Researcher: The binder covers a sheet on a cytosolic protein from Bacillaceae, a surface with a hydrophobic patch and charged borders.

Target: MPILRPIMGRFEKQCETSDQHLDPTLQTRYYKKNSSELFLLLEQLLRRKQNLRIISSSREHGEIAAELNGAKKCFAVITVTGLMPLETAVDITISTEQSSPLGIYPTLKKELLSLYDAINNEFEFIGAGRYGNK

Starting binder, 93 residues: GYRLFIFINQITRERYRAARGDDDDDADADEFYRLRVYIIGRGPLPREPPGYRVVDDLPVAFYSEVFTDLDEAIEAAERFVEEVLDEPFRIER

In silico complex, binder last:
């Protein structure tokens, strides 16, 4: 029986962070700030960004979903997780319904890292991939 | 119409516990998952579950939960979508 394999990651329509990510730039980033305060300030930061519209904001789940209307329309979910009083993880998942002839993943990664850059400018970054070792 | 986004991400035990709390759960599990479902209506959705909101005149239904079993996460997504859209929904595996 033949086994179908997914097409290479360049055409993947979703880019996500994780503590175990093989790409160091996509490892989950951690910040020295209380998670509740970081969530509130992050929501305010995102409301100020051009071409970004918050679709859902759930303080209970620590999740903000937003549409990004740049070169390609993307849907991003940013998750804020408090692990210790001053150790807060921020994860980003971004996807799109659109395609590109040469693949869309590099565009998704660029948008994801742009969000992290804005977050790093607002909060004290203290590490990446902290819980990814097994 | 509507737009549907389903995310199932593998997460660490630490993240699972942070989302779940100190409840009695599957401490022996080796794999952990986070499910997020967003249903964005172009007009009214058939059902309005908990977490339903209207954002800029667009209805949004949202579900978020963590699991220790991938099939359970998939089934939860199918149930949520079926409940909101009032029609059968299955994720291809």
């Amino acid at each position: 029986m033949p086994i179908l394999r997914p097409i290479m990651g360049r055409f993947e329509k979703q880019c996500e962070t994780s503590d175990q990510h093989l790409d160091p730039t996509l490892q989950t980033r951690y910040y020295k700030k209380n998670s509740s305060e970081l969530f509130l300030l992050l929501e305010q930061l995102l409301r100020r960004k051009q071409n970004l519209r918050i679709i859902s904001s759930s303080r209970e789940h620590g999740e903000i979903a937003a549409e990004l209307n740049g070169a390609k329309k993307c849907f991003a979910v940013i998750t804020v997780t408090g692990l210790m009083p001053l150790e807060t993880a921020v994860d980003i998942t971004i996807s799109t319904e659109q395609s590109s002839p040469l693949g869309i993943y590099p565009t998704l990664k660029k948008e994801l890292l742009s969000l992290y850059d804005a977050i790093n400018n607002e909060f004290e970054f203290i590490g990446a991939g902290r819980y990814g070792n097994k | 119409g509507y737009r549907l986004f389903i995310f199932i991400n593998q997460i660490t035990r630490e993240r699972y516990r942070a989302a779940r709390g100190d409840d009695d759960d599957d401490a022996d599990a080796d794999e952990f998952y986070r499910l997020r479902v967003y249903i964005i209506g172009r007009g009214p959705l058939p059902r309005e579950p908990p977490g339903y909101r209207v954002v800029d005149d667009l209805p949004v239904a949202f579900y978020s939960e963590v699991f220790t079993d991938l099939d359970e996460a998939i089934e939860a997504a199918e149930r949520f979508v079926e409940e909101v859209l009032d029609e059968p929904f299955r994720i291809e595996r």

How do they meet?

Modeller: The binder's Phe5, Phe7, Tyr38 and Ile40 cover the patch around target Phe75 and Val77. At the borders, binder Arg3 pairs with target Glu67 and Glu97, and binder Arg15 with target Asp19 and Asp91. All structures and binding changes here are computed, with nothing measured in a lab. Each step edits the incumbent, the best design so far, and is judged against it.

Researcher: Does F7L+E14D strengthen the binder's hold?

Modeller: No, predicted binding weakens. Phe7, on the first strand, lies against target Gln14, Phe75, Val77, Thr93 and Ser95; leucine keeps only Val77. Asp14, on the first helix, also loosens contact with target Tyr131. Either shortened side chain could be responsible.

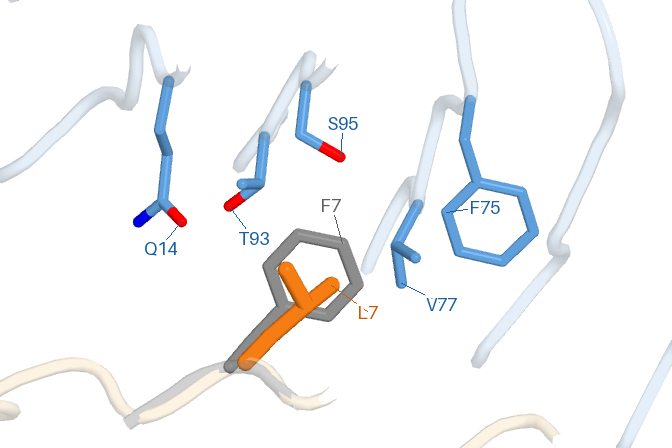
F7L beside Phe75 and Val77, with the old side chain gray, the new one orange and target residues blue. In every panel, a dashed line is a polar contact in that particular model; the description keeps to bonds found in a majority of the models.

Researcher: Would E14W count as affinity-maturing?

Modeller: Yes, predicted affinity rises. Glu14 rests against target Tyr131, whereas tryptophan spreads over target Tyr30, Thr81, Leu83 and Ala89. Its broad ring plausibly suits these largely nonpolar neighbours. This becomes the incumbent.

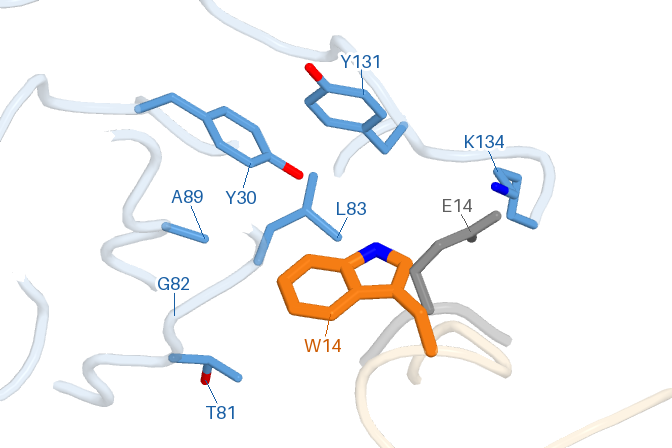
E14W near target Tyr30, Thr81, Leu83, Ala89 and Tyr131.

Researcher: If we introduce R15K+R36H, should the binder improve?

Modeller: Yes, improvement is expected, and both edits carry forward. Lys15 keeps the salt bridges to target Asp19 and Asp91, moving its hydrogen bond from target Tyr30 to Thr28. On the second strand, His36 trades arginine's salt bridge to target Glu63 for a hydrogen bond and touches target Val77. Binder Tyr38 also gains a bond to Glu63. The fit may be snugger, but neither edit can be credited alone.

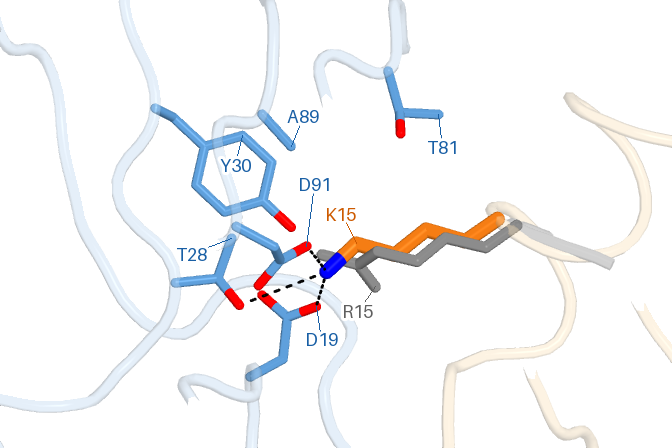
R15K near target Asp19, Thr28, Tyr30 and Asp91.

Researcher: What would you expect from L4P+F5Y+K15R+E31D?

Modeller: Expect much weaker binding; the complex cannot be placed reliably. Proline removes a backbone hydrogen-bond donor and may disrupt the first strand, while Tyr5 adds a hydroxyl where phenylalanine meets target Phe75. Arg15 was accommodated earlier and loop residue 31 has no lasting contact, so I suspect the strand edits.

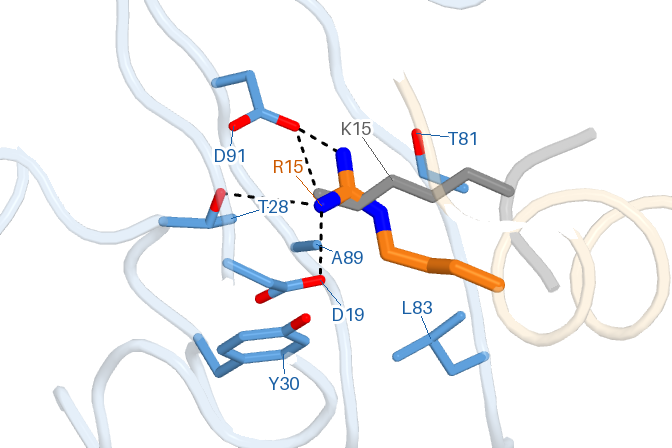
K15R near target Asp19, Thr28 and Asp91.

Researcher: Your verdict on I8Y+N9S+R34T+V55Y: tighter, looser or the same?

Modeller: Looser, by prediction. Thr34 loses arginine's contact with target Thr79, and Tyr8 finds no lasting partner. Ser9 hydrogen-bonds to target Glu16, and Tyr55 extends from target Ile55 to Ser56, but the binder shifts position. Added contacts need not mean a better fit.

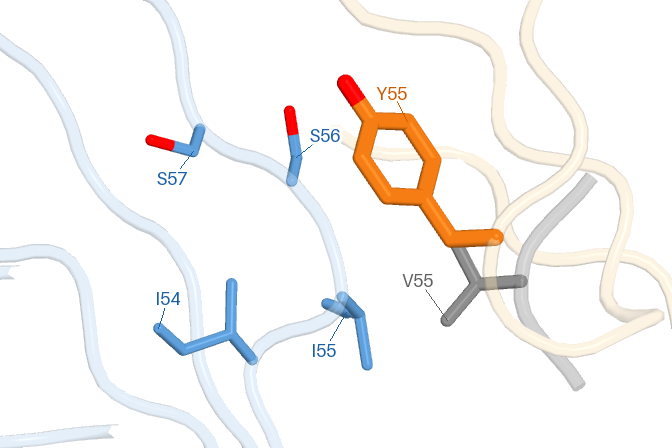
V55Y beside target Ile55 and Ser56.

Researcher: Is the Q10R variant predicted to bind more strongly?

Modeller: No, the prediction is comparable. Gln10, on the first strand, has no stable partner, and arginine only grazes target Ser18, so its charge appears to go unused.

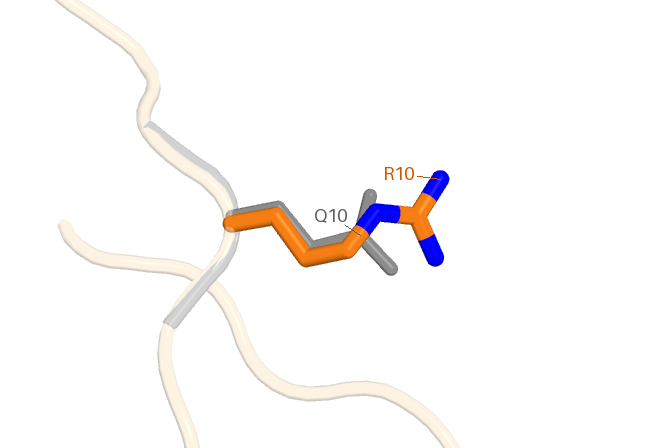
Q10R, with no target residue near enough to draw.

Researcher: Does F5D+F7Y+N9R+E92R tighten the hold?

Modeller: No, predicted binding is far weaker. Asp5 puts a negative charge against target Phe75 and loses contact with target Glu97, as does binder Arg3's salt bridge. Tyr7 and Arg9 hydrogen-bond to target Ser95 and Thr93 respectively, while Arg92 stays clear. Burying a carboxylate in place of a ring seems the likeliest cost.

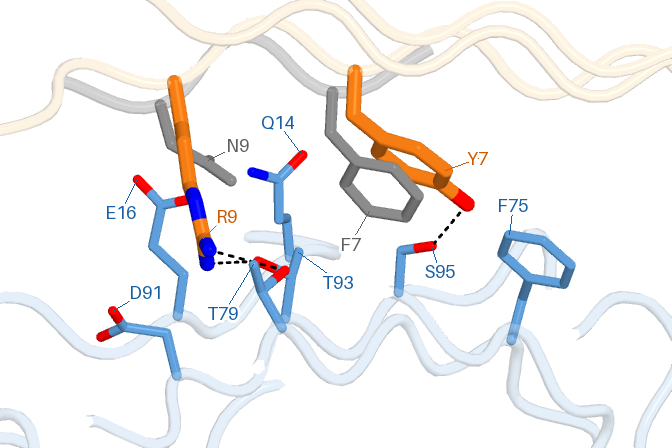
F7Y and N9R near target Glu16, Phe75, Thr93 and Ser95.

Researcher: Would D26G mature affinity?

Modeller: No, computed affinity stays flat. This loop position makes no lasting target contact as either aspartate or glycine.

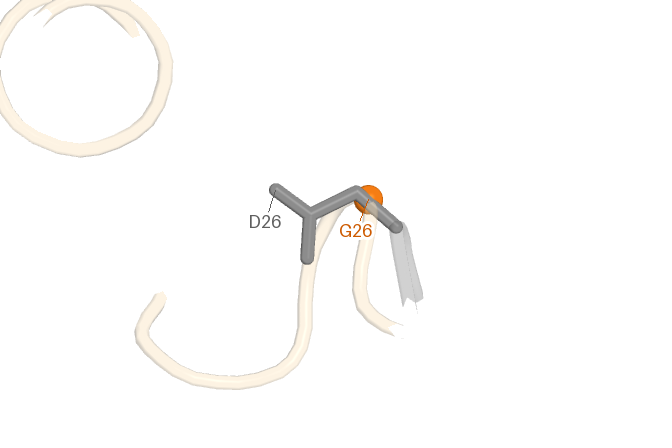
D26G, with no target residue within drawing range.

Researcher: Should we expect improvement from I6M+R13D+K15H+E92V?

Modeller: No, expect a decline. His15 touches target Thr81 but loses both of lysine's salt bridges, and binder Trp14 loses part of its footing. Met6 gives up contact with target Phe11, while positions 13 and 92 are marginal. Shorter and mostly neutral, histidine probably serves the two aspartates poorly.

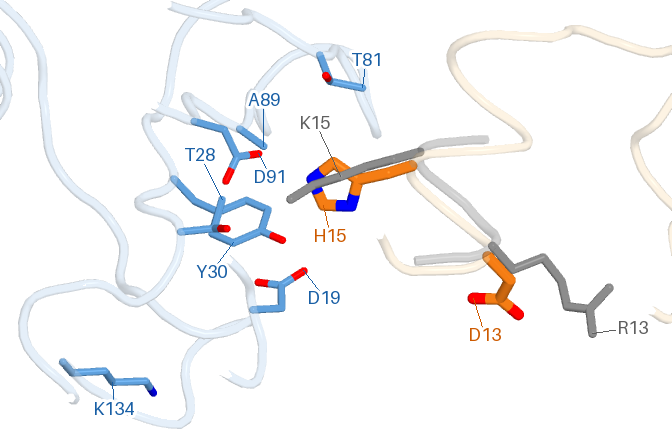
K15H and R13D, with target Asp19, Asp91 and Lys134.

Researcher: What would you expect from W14E?

Modeller: Expect roughly unchanged binding. Glutamate gives up the ring's broad contact and keeps only target Tyr131, while binder Lys15 picks up target Thr81. Tryptophan's earlier advantage thus seems to depend on the surrounding sequence. Trp14 stays in the incumbent.

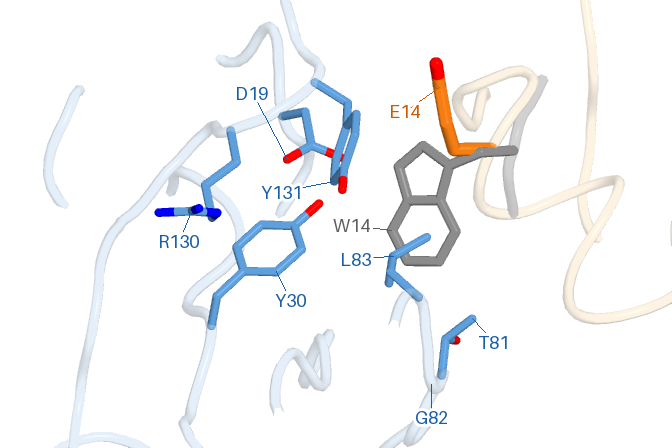
W14E near target Tyr30, Leu83 and Tyr131.

Researcher: Tighter, looser or the same with R3F+A18S?

Modeller: Much looser, in the prediction. Phe3 cannot replace arginine's salt bridges to target Glu67 and Glu97, and hardly reaches the surface. Ser18, like the alanine it replaces, only brushes target Thr81. The lost charge pairs probably outweigh any relief of repulsion from target Lys73.

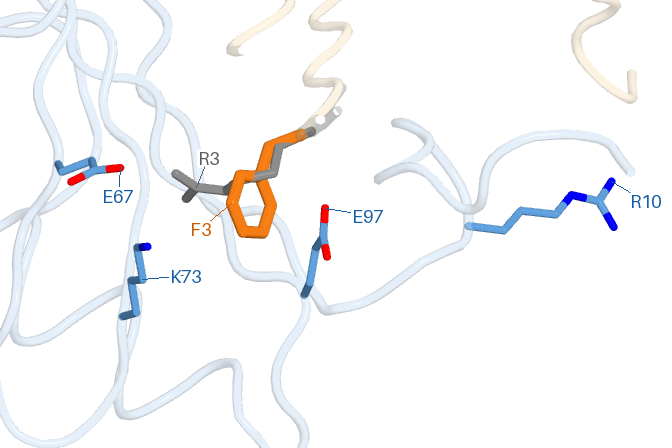
R3F near target Glu67, Lys73 and Glu97.

Researcher: Is L4I+I6V+W14R+V55S predicted to bind more strongly?

Modeller: No, it is predicted to be comparable, though the binder shifts. Arg14 exchanges most of the ring's contacts for a salt bridge to target Glu87, and Ser55 hydrogen-bonds to the target backbone at Ile54 and Ile55. Ile4 and Val6 make little contact. Polar gains may offset the lost packing.

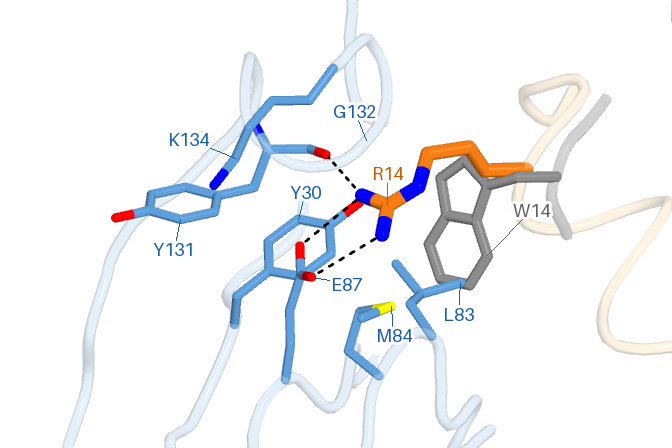
W14R near target Tyr30, Leu83 and Glu87.

Researcher: Does R53L+V60I+S64L+R93E strengthen the hold?

Modeller: No, predicted binding weakens. On the fourth strand, Leu64 cannot make serine's hydrogen bond to target Glu63, and binder Tyr38 loses its bond there too. Ile60 still meets target Ile55, and positions 53 and 93 are peripheral. Depriving a carboxylate of polar partners could explain it.

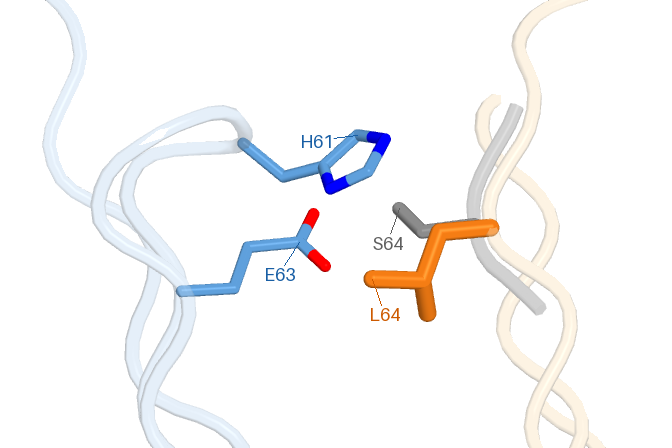
S64L beside target His61 and Glu63.

Researcher: Would W14E+E48R+R53H+E92R be affinity-maturing?

Modeller: Yes, predicted affinity improves, and all four enter the incumbent. On the third strand, arginine only skims the target, whereas His53 hydrogen-bonds to the backbone of target Ile55 and rests against target Ser56. Glu14 retains just target Tyr131, and the two loop arginines have no stable partners. His53 is a plausible contributor, but it is not isolated.

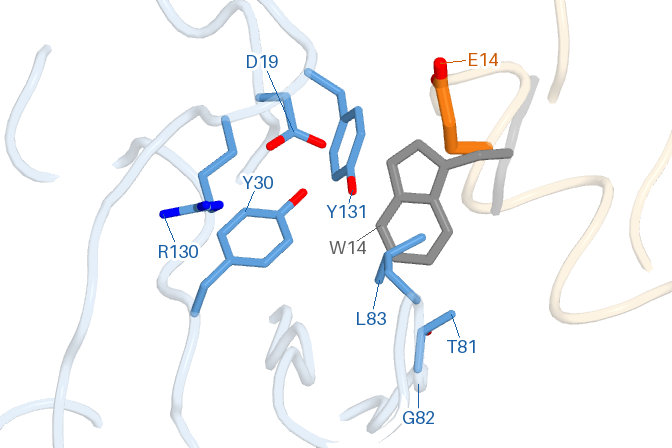
W14E with target Tyr30, Leu83 and Tyr131 around it.

Researcher: If we introduce F5K+V60S, should the binder improve?

Modeller: No, expect a steep decline. Lys5 gains a salt bridge to target Glu97 but brings charge beside target Phe75, and Ser60 nearly loses valine's contact with target Ile55. The binder shifts and its His53 disengages. One new charge pair apparently cannot repay two lost hydrophobic side chains.

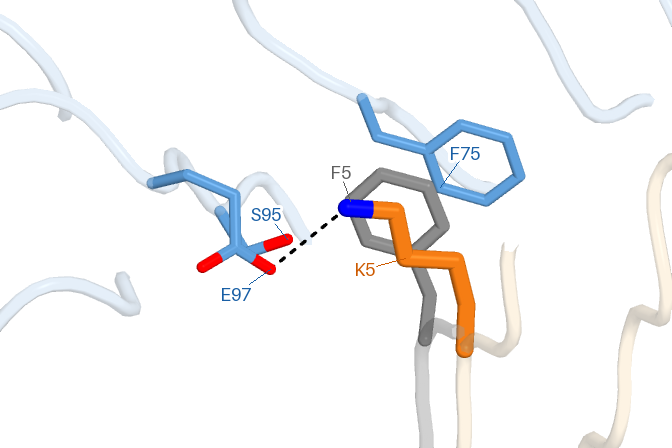
F5K beside target Phe75 and Glu97.

Researcher: What would you expect from R3P+F7L+K15F+L70A?

Modeller: Expect far weaker binding, with no dependable bound arrangement. The edits remove the charges that pair with both acidic borders and the ring over the central patch. Leu70 has no lasting target contact, though shrinking it might loosen the binder's second helix. The causes cannot be separated.

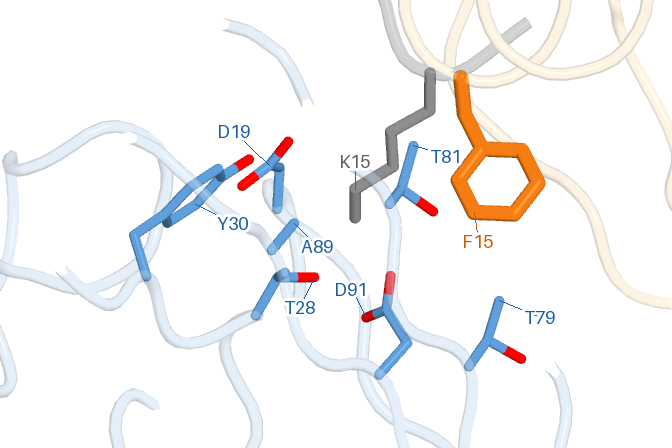
K15F near target Asp19, Tyr30 and Asp91.

Researcher: Your verdict on H53T+V55Y+D56I+R92D?

Modeller: Looser, as modelled. Thr53 loses histidine's backbone bond, and Ile56 loses aspartate's salt bridge to target Arg53. Tyr55 adds contacts and a backbone bond to target Ile54, apparently too little to compensate. Position 92 remains unengaged.

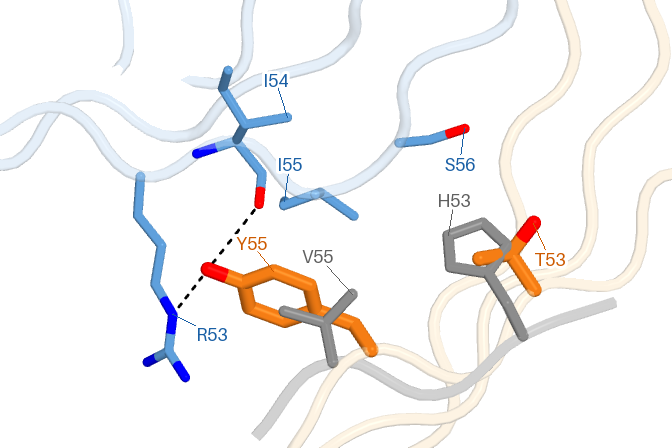
V55Y and H53T along target Arg53, Ile54, Ile55 and Ser56.

Researcher: Is D22P+V54Q+F62Y+R92E predicted to bind more strongly?

Modeller: No, the prediction is weaker. Tyr62 gives up phenylalanine's contact with target His61 and hydrogen-bonds to target Glu63, while binder Tyr38 loses that bond, so the hydroxyls may compete. Pro22 and Gln54 make no lasting contact, and Glu92 only brushes the target's N-terminal end.

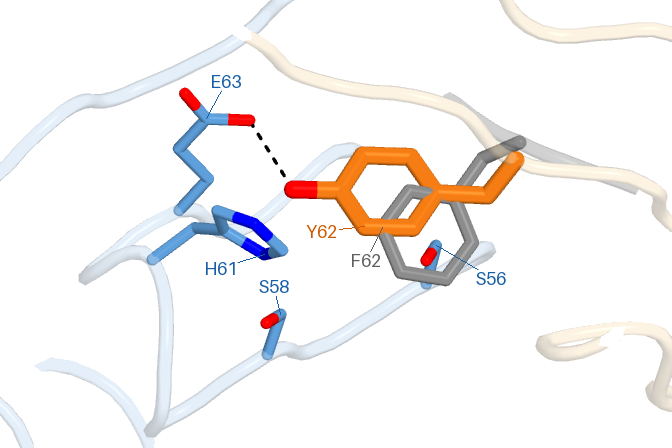
F62Y near target Ser58, His61 and Glu63.

Researcher: Does V60I strengthen the hold?

Modeller: No, predicted binding stays about where it was. Both branched side chains rest against target Ile55. This suggests the earlier decline involving V60I came from its companion edits.

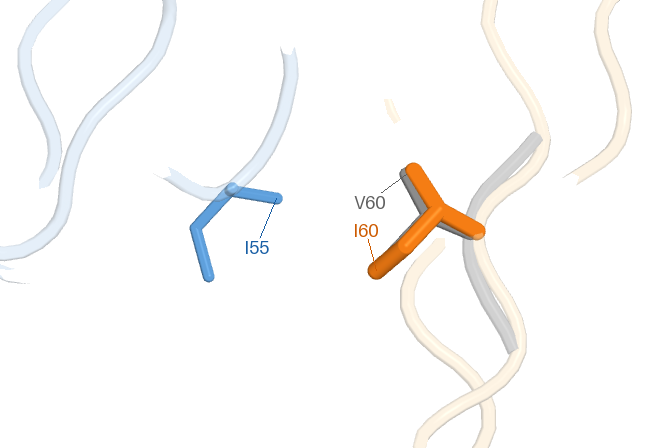
V60I beside target Ile55.

Researcher: Which design comes out best overall?

Modeller: The incumbent with R15K+R36H+E48R+R53H+E92R relative to the start, position 14 having returned to glutamate. Its predicted binding is far better than the starting binder's, and its interface is modelled with confidence.

Final binder: GYRLFIFINQITREKYRAARGDDDDDADADEFYRLHVYIIGRGPLPRRPPGYHVVDDLPVAFYSEVFTDLDEAIEAAERFVEEVLDEPFRIRR

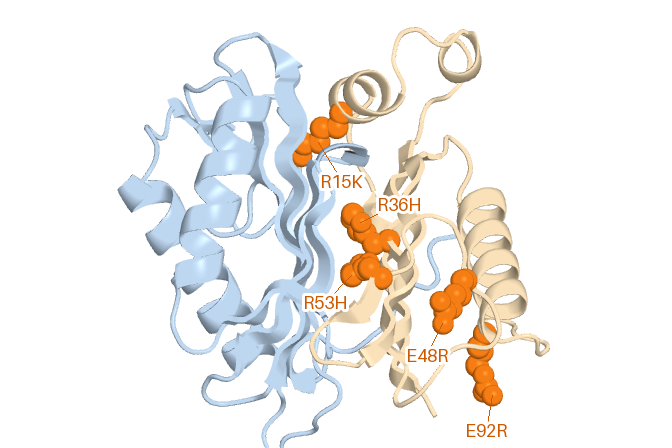
The final complex, with the target pale blue, the binder pale orange and side chains that differ from the start as orange spheres.

Researcher: What does this target want from a binder?

Modeller: The predictions favor a hydrophobic centre with matched polar borders, though most evidence comes from combined edits. Binder Phe5, Phe7, Tyr38 and Ile40 cover the patch around target Phe75 and Val77, with valine or isoleucine at 60 against target Ile55. Long positive side chains at binder positions 3 and 15 meet the target's Glu67 and Glu97, and Asp19 and Asp91, respectively. Binder His36, Tyr38 and Ser64 supply hydrogen bonds to target Glu63, while binder His53 and Asp56 hold the target strand carrying Arg53 and Ile55. Position 14 accepts varied chemistry, and lone edits at 10 and 26 change little.

The predictions disfavor combinations that put charge at 5, leucine at 7 or proline in the first strand, or that strip away the border salt bridges and the polar partners of target Glu63.